The target is an NlpC/P60 family protein from Paraburkholderia sp. BL18I3N2, possibly a single domain of it: MIDRTRDAKDYGQSLMSAGFYEVNSAYLTKGDVVVIHPIANHPAGHMAMFDGQIWVSDFKQYHGFYPNQEYRTVQPPYKIYRHN

The starting binder is an antibody Fv: VH: DVQLQESGPSLVKPSQTLSLTCSVTGDDITGGDLSWIRKFPGNRLEYMGYVDYDDHTTYNPSLKSRISITRDTSKNQYYLDLNSVTTEDTATYYCANGADEYWGQGTLVTVSA VL: DIVLTQSPATLSVTPGNSVSLSCRASQSIGNKLHWYQQKSHESPRLLIKFASESLSGIPSRFSGSGSGTDFTLSINSVETEDFGMYFCQQSKTLIFTFGGGTKLEIK

Structure prediction before any mutation:
């Protein structure tokens, strides 16, 4: 595998193949997934899931789906996906 | 609730290294990020630098040769080292979480011969 | 560096009256401007983020407006607990910068 793992920015297609659909809702639900475009220090982008209260990736994200200060400063484009 | 607390010496001599600790309670810091900010006499605030969950750092260019920000996730602590201090480094030092929403109480550090 | 200029430096007001505090950026920062309050012997407290976004636990008498280079913090019907320092901060570029502050004091 070493580098066969797809970058987070590419997971939208896989999510839709697994029955997720893109949402624009003002409301979040448990299991919603965000896919965030890359930034300079994180060229793979970022992905997190809403657990009903906060966004979670490899760690809990207490400040929203942008996982660090660089992401919160740049605010790159993102898409949110939901499964029935 | 997350709480931040700065600790370290209140008096440092010129040319020495100022070393401060920010202790975090109420959550673990593995996925966190943290800023160090200082307030000079006269109410001027200066953003010193920042460390993220991947240990990437960003430093104020005015401090870049002197500043180091690190963390130890096993102790749930962040650290500030500022080398070669002068009296111009006298300030109240704050740590603040990655959204700068929660600040520690601040600790006054005086640099004096 | 992005310079933030706050005016006035000091604002004296009788409780019950409304005030506006100004922050001007040296270049356009979009909506990337945040307002903090710092009372004596306390740490800064975030009041408004992204120029106008409200925060839970902050009284509704605080509101923010503006974009680009000119920003305003408004306090409708000032209360005695509101006296203290107010700072603006830009987050357009890291490293962030702060304004010089406005002192709100009782008239």

The site on the target consists of a helical stretch from Q69 to T73, the strand residue H46, and the loop residues N41, H42, F59, K60, Y62, H63, P67, N68 and Q75. It mixes polar groups, aromatic rings and both kinds of charge. Antibody residues are numbered sequentially along each chain.

All structures and binding outcomes here are predictions, and nothing has been measured. The starting Fv, whose position on the target is uncertain, serves as the first running best.

## Candidate 1

Scoring of heavy-chain A99→R + light-chain L94→Y + light-chain F96→Y against the target places the candidate below the running best in predicted binding. The swaps add a long, positive side chain to CDR-H3 and two hydroxyl-bearing rings to CDR-L3. Neither design docks reliably, so no contact explains the drop, and no single swap can be blamed.

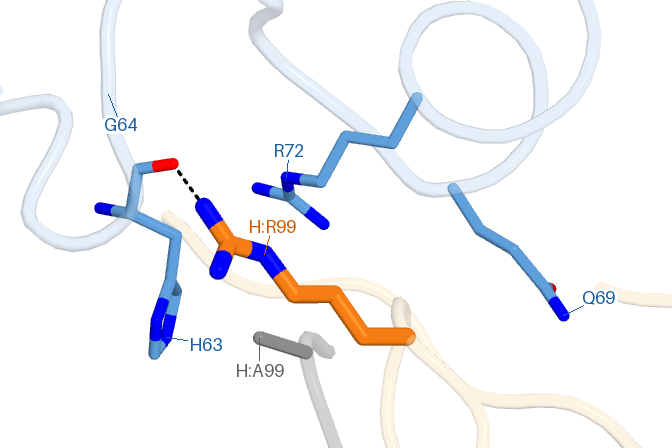
Heavy-chain A99→R with target H63, G64, Q69 and R72, showing the old side chain in gray, the new one in orange and target residues in blue. In every panel, a dashed line is a polar contact in that particular model; the discussion ignores those that don't recur across predictions.

## Candidate 2

Carrying heavy-chain G31→P + D54→Y + G98→W, the binder is predicted to bind less well than the running best. Proline restricts the backbone of CDR-H1, while CDR-H2 and CDR-H3 each gain a bulky ring. The pose stays uncertain, and the three effects cannot be separated.

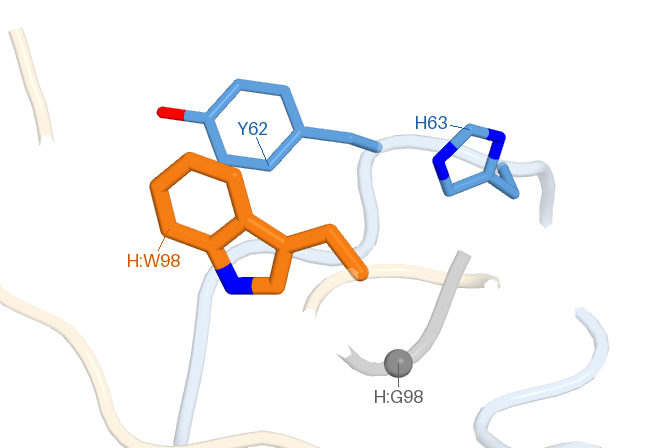
Heavy-chain G98→W with target Y62 and H63, the old binder overlaid on the new pose.

## Candidate 3

Engineered into the running best, the light-chain F50→V swap leaves predicted binding about the same. A small branched side chain replaces an aromatic ring in CDR-L2. With no dependable pose, this says little about the position, and the swap is not kept.

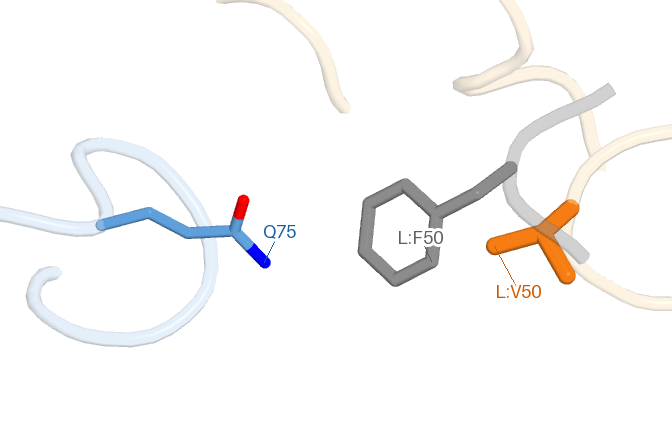
Light-chain F50→V with target Q75.

## Candidate 4

With heavy-chain D54→L, the modelled complex seems more loosely bound. CDR-H2 trades a carboxylate for a hydrocarbon of similar size. Losing the polar group may matter, but the docking is too uncertain to identify a partner for it.

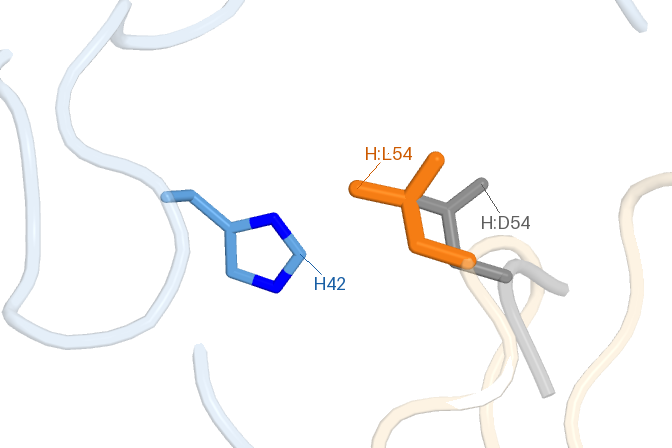
Heavy-chain D54→L with target H42.

## Candidate 5

The heavy-chain D33→E + Y50→G + D54→Y variant looks, in prediction, like a worse binder than the running best. It lengthens an acid in CDR-H1 and, in CDR-H2, removes one ring and adds another. No pose settles, so the cause is unclear, although every candidate that replaces heavy-chain D54 has now fallen behind.

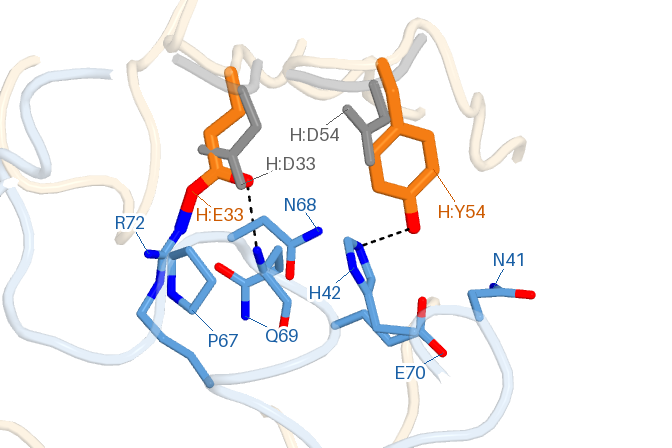
Heavy-chain D33→E + D54→Y with target N41, H42, P67 to E70 and R72.

## Candidate 6

If you make heavy-chain Y53→G in this binder, predicted binding goes down. Glycine removes the whole side chain and makes CDR-H2 more flexible. Either change could be costly, and there are no trustworthy contacts to decide between them.

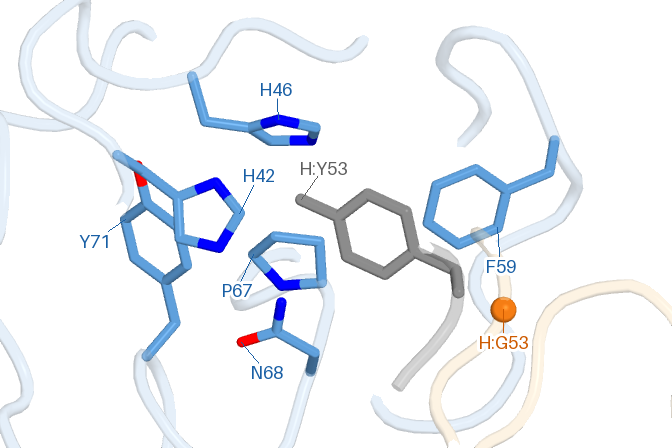
Heavy-chain Y53→G with target H42, H46, F59, P67, N68 and Y71.

## Candidate 7

Scoring of heavy-chain Y53→T puts its predicted binding below that of the running best. Threonine offers a hydroxyl without glycine's flexibility, but it lacks tyrosine's reach and flat surface. The two results suggest that the ring matters, though the pose remains unresolved.

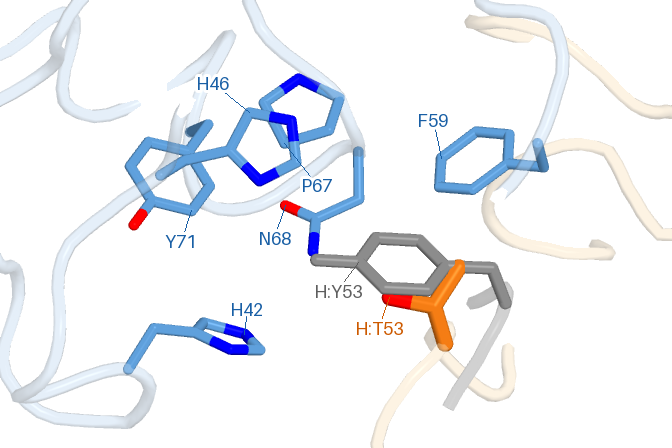
Heavy-chain Y53→T with target H42, H46, F59, P67, N68 and Y71.

## Candidate 8

Carrying heavy-chain G98→D, the binder improves on the running best in predicted binding. The Fv now takes a well-defined pose, in which the new CDR-H3 aspartate forms a salt bridge with target R72. Glycine has no side chain to offer the arginine, so the charge pair plausibly helps fix the orientation. This candidate becomes the running best.

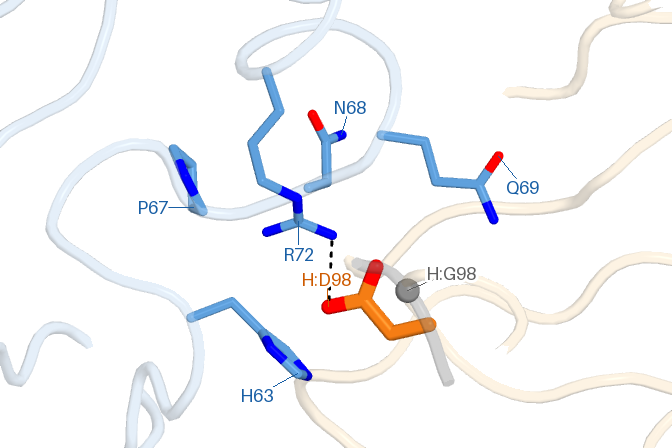
Heavy-chain G98→D with target H63, P67, N68, Q69 and R72.

## Candidate 9

Engineered into the running best, heavy-chain D98→M + light-chain K32→R + light-chain F96→Y roughly preserves predicted binding. The methionine gives up the salt bridge to target R72 and only grazes Q69. In CDR-L1, where lysine made marginal contacts, the arginine hydrogen-bonds to the backbone of target R72 and T73 and rests against T73. The CDR-L3 tyrosine still lies against target Q69 and adds packing and a hydrogen bond with T73.

Heavy-chain Y50 and D100 also gain hydrogen bonds, to target E70 and H63 respectively. The new contacts may together offset the lost charge pair. The running best is unchanged.

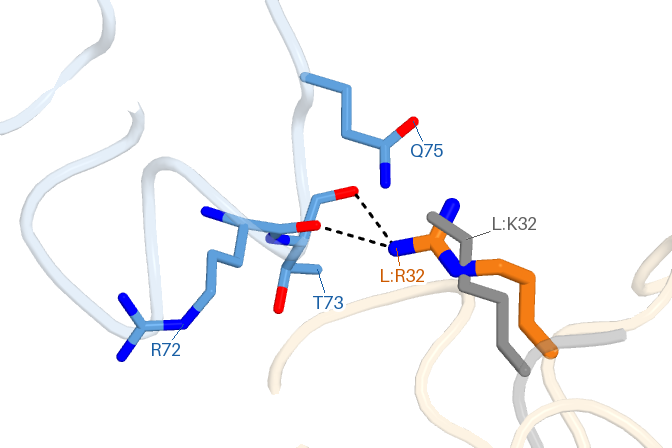
Light-chain K32→R with target R72, T73 and Q75.

## Candidate 10

With heavy-chain Y53→N, the complex is predicted to be much more loosely bound. In the running best, this tyrosine hydrogen-bonds to target H42 and sits against H42, F59, P67 and N68. With asparagine, the defined pose disappears. A short amide can make hydrogen bonds, but probably cannot cover this patch of rings.

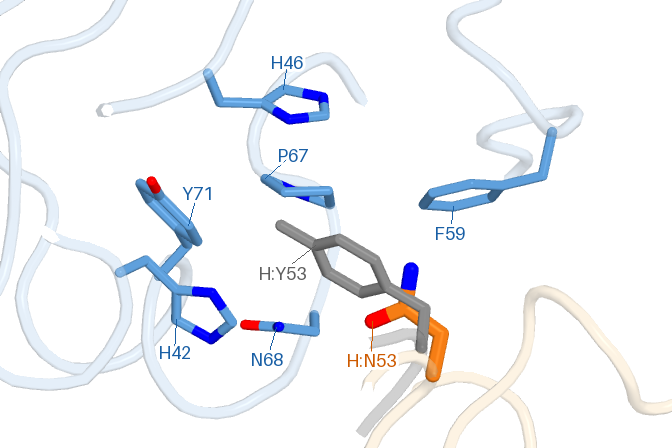
Heavy-chain Y53→N with target H42, H46, F59, P67, N68 and Y71.

## Candidate 11

The heavy-chain D33→T variant looks like a worse binder than the running best in the model. The CDR-H1 aspartate lies against target N68 and hydrogen-bonds to the backbone of Q69, whereas the threonine variant has no reliable pose. A shorter, neutral side chain may be unable to reproduce that backbone bond.

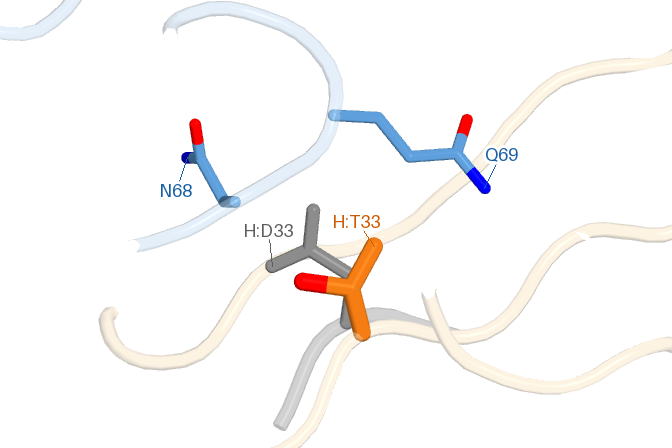
Heavy-chain D33→T with target N68 and Q69.

## Candidate 12

If you make heavy-chain A99→E + light-chain L94→Q + light-chain F96→Y, predicted binding goes up sharply. The glutamate keeps alanine's contact with target H63 and also reaches R72, packing against it and forming a salt bridge. In CDR-L3, a leucine against target E70 gives way to a glutamine that hydrogen-bonds to Q69. The tyrosine lies against target Q69, as phenylalanine did.

Candidate 1 changes the same positions, but with arginine at heavy-chain 99 and tyrosine at light-chain 94. The contrast fits a preference for an acid near target R72 and a slim polar group near Q69. However, the two candidates have different parents, and no swap is isolated. All three swaps are carried forward in the new running best.

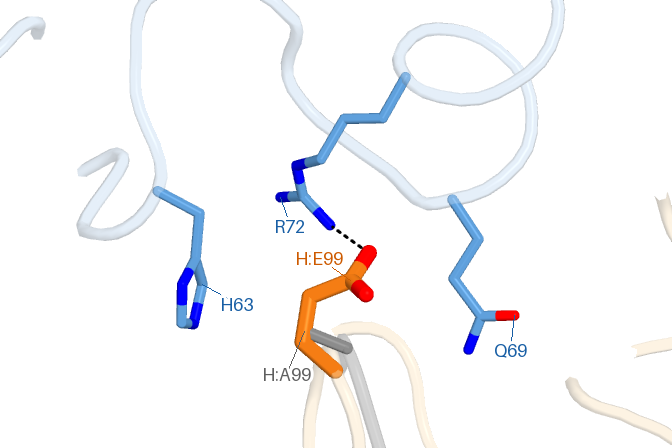
Heavy-chain A99→E with target H63, Q69 and R72.

## Candidate 13

Scoring of heavy-chain G32→H places it far below the running best in predicted binding. The CDR-H1 glycine has no consistent target contact, while histidine touches target Y62. Other contacts shift: heavy-chain D33 gains a salt bridge to target R72, but heavy-chain D54 loses its hydrogen bond to target H42 and heavy-chain E99 leaves target H63. The loop may need glycine's small size or flexibility, since the added contacts do not make up for replacing it.

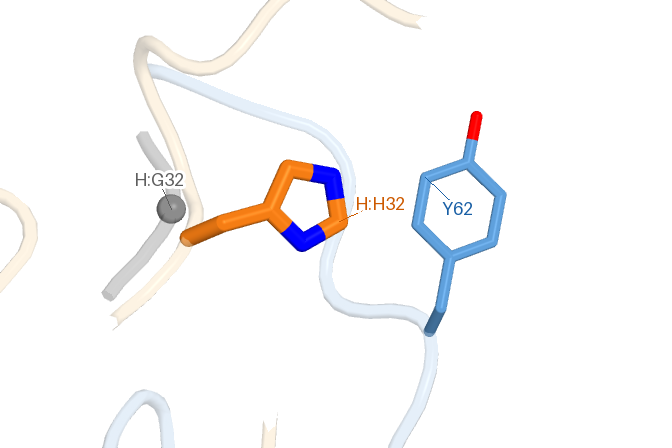
Heavy-chain G32→H with target Y62.

## Candidate 14

Carrying heavy-chain Y53→E, the binder has weaker predicted binding than the running best. Glutamate still touches target F59 and hydrogen-bonds to N68, but tyrosine's contacts with H42 and P67 are gone. Neighboring heavy-chain D52 also loses its hydrogen bond to target N68. The acid seems to displace an existing bond while covering less of the patch.

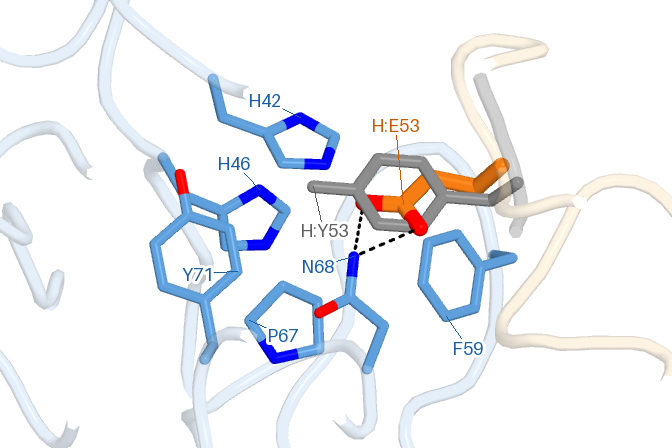
Heavy-chain Y53→E with target H42, H46, F59, P67, N68 and Y71.

## Candidate 15

Engineered into the running best, heavy-chain D33→Y + heavy-chain Y53→F + light-chain Y96→D greatly loosens predicted binding. The swaps remove the carboxylate that bonds to the backbone of target Q69, the hydroxyl available to H42, and a ring lying against Q69. No dependable pose remains. With three contacts disturbed at once, this does not show whether phenylalanine alone would serve at heavy-chain 53.

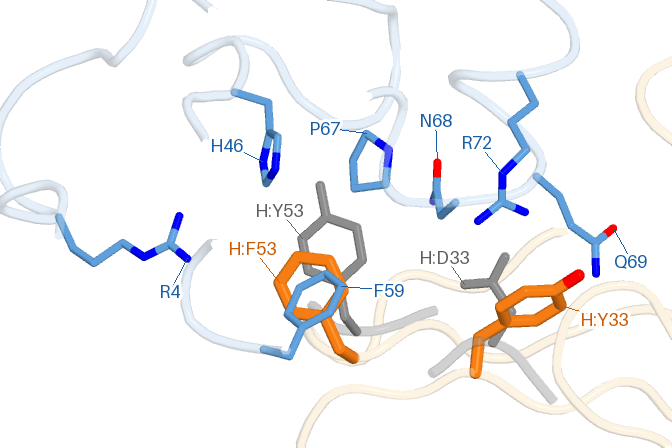
Heavy-chain Y53→F + D33→Y, overlaid on the earlier design's pose, with target R4, H46, F59, P67, N68, Q69 and R72.

## Candidate 16

With heavy-chain Y53→I, the modelled complex seems far more loosely bound, and its pose becomes uncertain. Isoleucine is hydrophobic, but it can neither hydrogen-bond to target H42 nor present a flat face to the patch around F59 and P67. Together with the other swaps here, this suggests that tyrosine's shape, reach and hydroxyl work in combination.

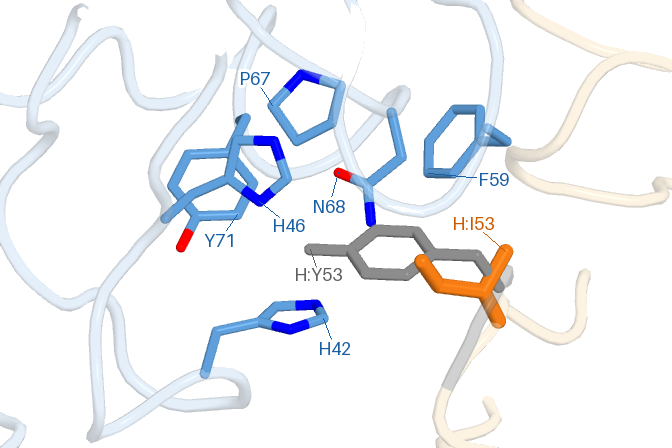
Heavy-chain Y53→I with target H42, H46, F59, P67, N68 and Y71.

## Candidate 17

The light-chain T93→I variant is predicted to be a much worse binder than the running best. The CDR-L3 threonine only brushes target T73, and isoleucine makes no lasting contact, so the site itself explains little. Farther away, heavy-chain D33 and Y47 lose their hydrogen bonds to target Q69, while heavy-chain D98 gains one to its backbone. The cost may come from this rearrangement around Q69.

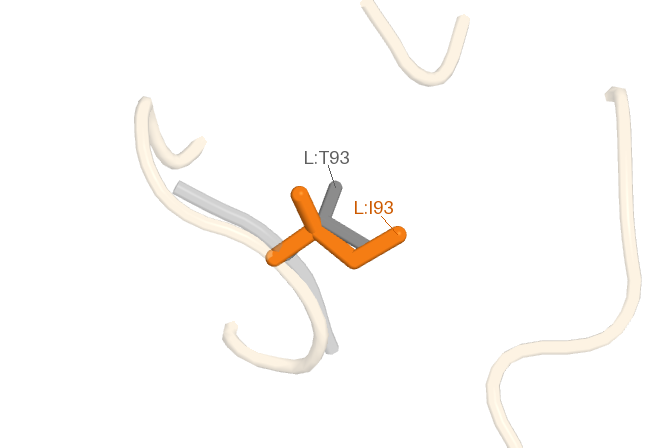
Light-chain T93→I, the old binder overlaid on the new pose, with no target residue near enough to draw.

## Candidate 18

If you make heavy-chain G31→I, predicted binding goes up. Glycine only skims target F59, and isoleucine has no stable target contact, so direct packing does not explain the gain. Nearby in CDR-H1, heavy-chain D28 gains packing and a salt bridge with target K60, plus a hydrogen bond to Y62. Heavy-chain D54 loses its hydrogen bond to target H42. The isoleucine may favor a loop shape that presents the aspartate to the target. This candidate becomes the running best.

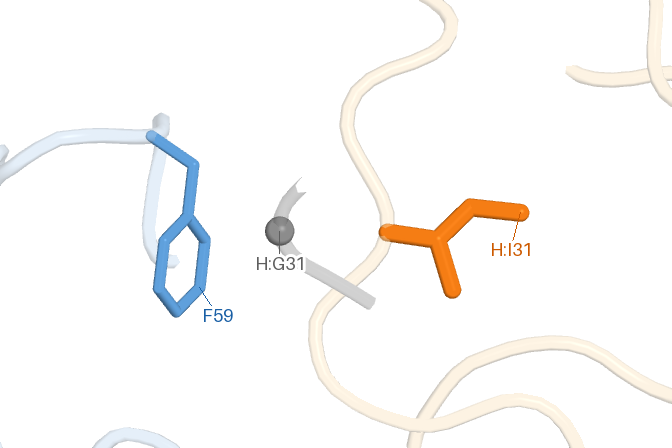
Heavy-chain G31→I with target F59.

## The resulting design

The best design overall is candidate 18, which carries heavy-chain G31→I + G98→D + A99→E and light-chain L94→Q + F96→Y. Its modelled interface is well defined, and its predicted binding is far better than that of the starting Fv.

Its sequence is: VH: DVQLQESGPSLVKPSQTLSLTCSVTGDDITIGDLSWIRKFPGNRLEYMGYVDYDDHTTYNPSLKSRISITRDTSKNQYYLDLNSVTTEDTATYYCANDEDEYWGQGTLVTVSA VL: DIVLTQSPATLSVTPGNSVSLSCRASQSIGNKLHWYQQKSHESPRLLIKFASESLSGIPSRFSGSGSGTDFTLSINSVETEDFGMYFCQQSKTQIYTFGGGTKLEIK

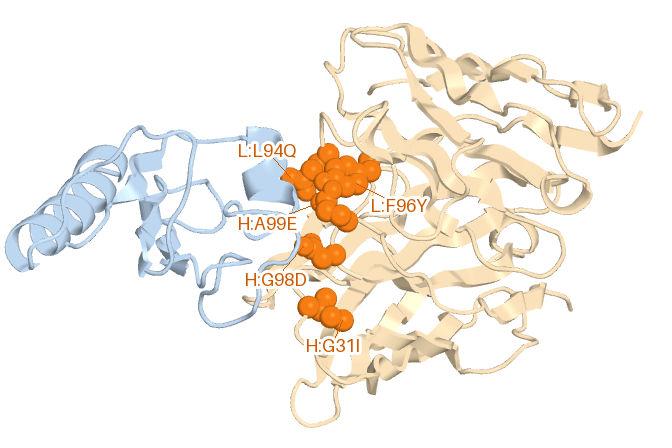
The whole final complex, with the target in pale blue, the binder in pale orange and side chains that differ from the start as orange spheres.

## What this target wants

The predictions favor acids facing the target's basic residues. Heavy-chain D98 and E99 both pair with target R72 and touch H63, which also hydrogen-bonds to heavy-chain D98 and E101. Heavy-chain D28 pairs with target K60. Of these, only the benefit of heavy-chain D98 is isolated by a swap at its own position.

They also favor tyrosine at heavy-chain 53, against target H42, F59, P67 and N68. Glycine, threonine, asparagine, glutamate and isoleucine all fare worse. Around it, heavy-chain D52 hydrogen-bonds to target H42 and N68, heavy-chain D54 rests against target H42, and heavy-chain H56 bonds to the backbone of target N41.

Target Q69 appears to suit a mix of polar partners and rings. Heavy-chain D33 bonds to its backbone and framework heavy-chain Y47 adds another hydrogen bond, while heavy-chain Y50 and light-chain Y96 pack against it. Light-chain Q94 touches it too, and in the final model hydrogen-bonds to target T73.

Residues with little direct contact also count: the predictions favor isoleucine at heavy-chain 31, glycine at heavy-chain 32 and threonine at light-chain 93, probably through their effect on loop shape. They argue against replacing heavy-chain Y53, D33 or D54, and against accepting a new contact at the expense of the existing ones around target H42, H63 and Q69.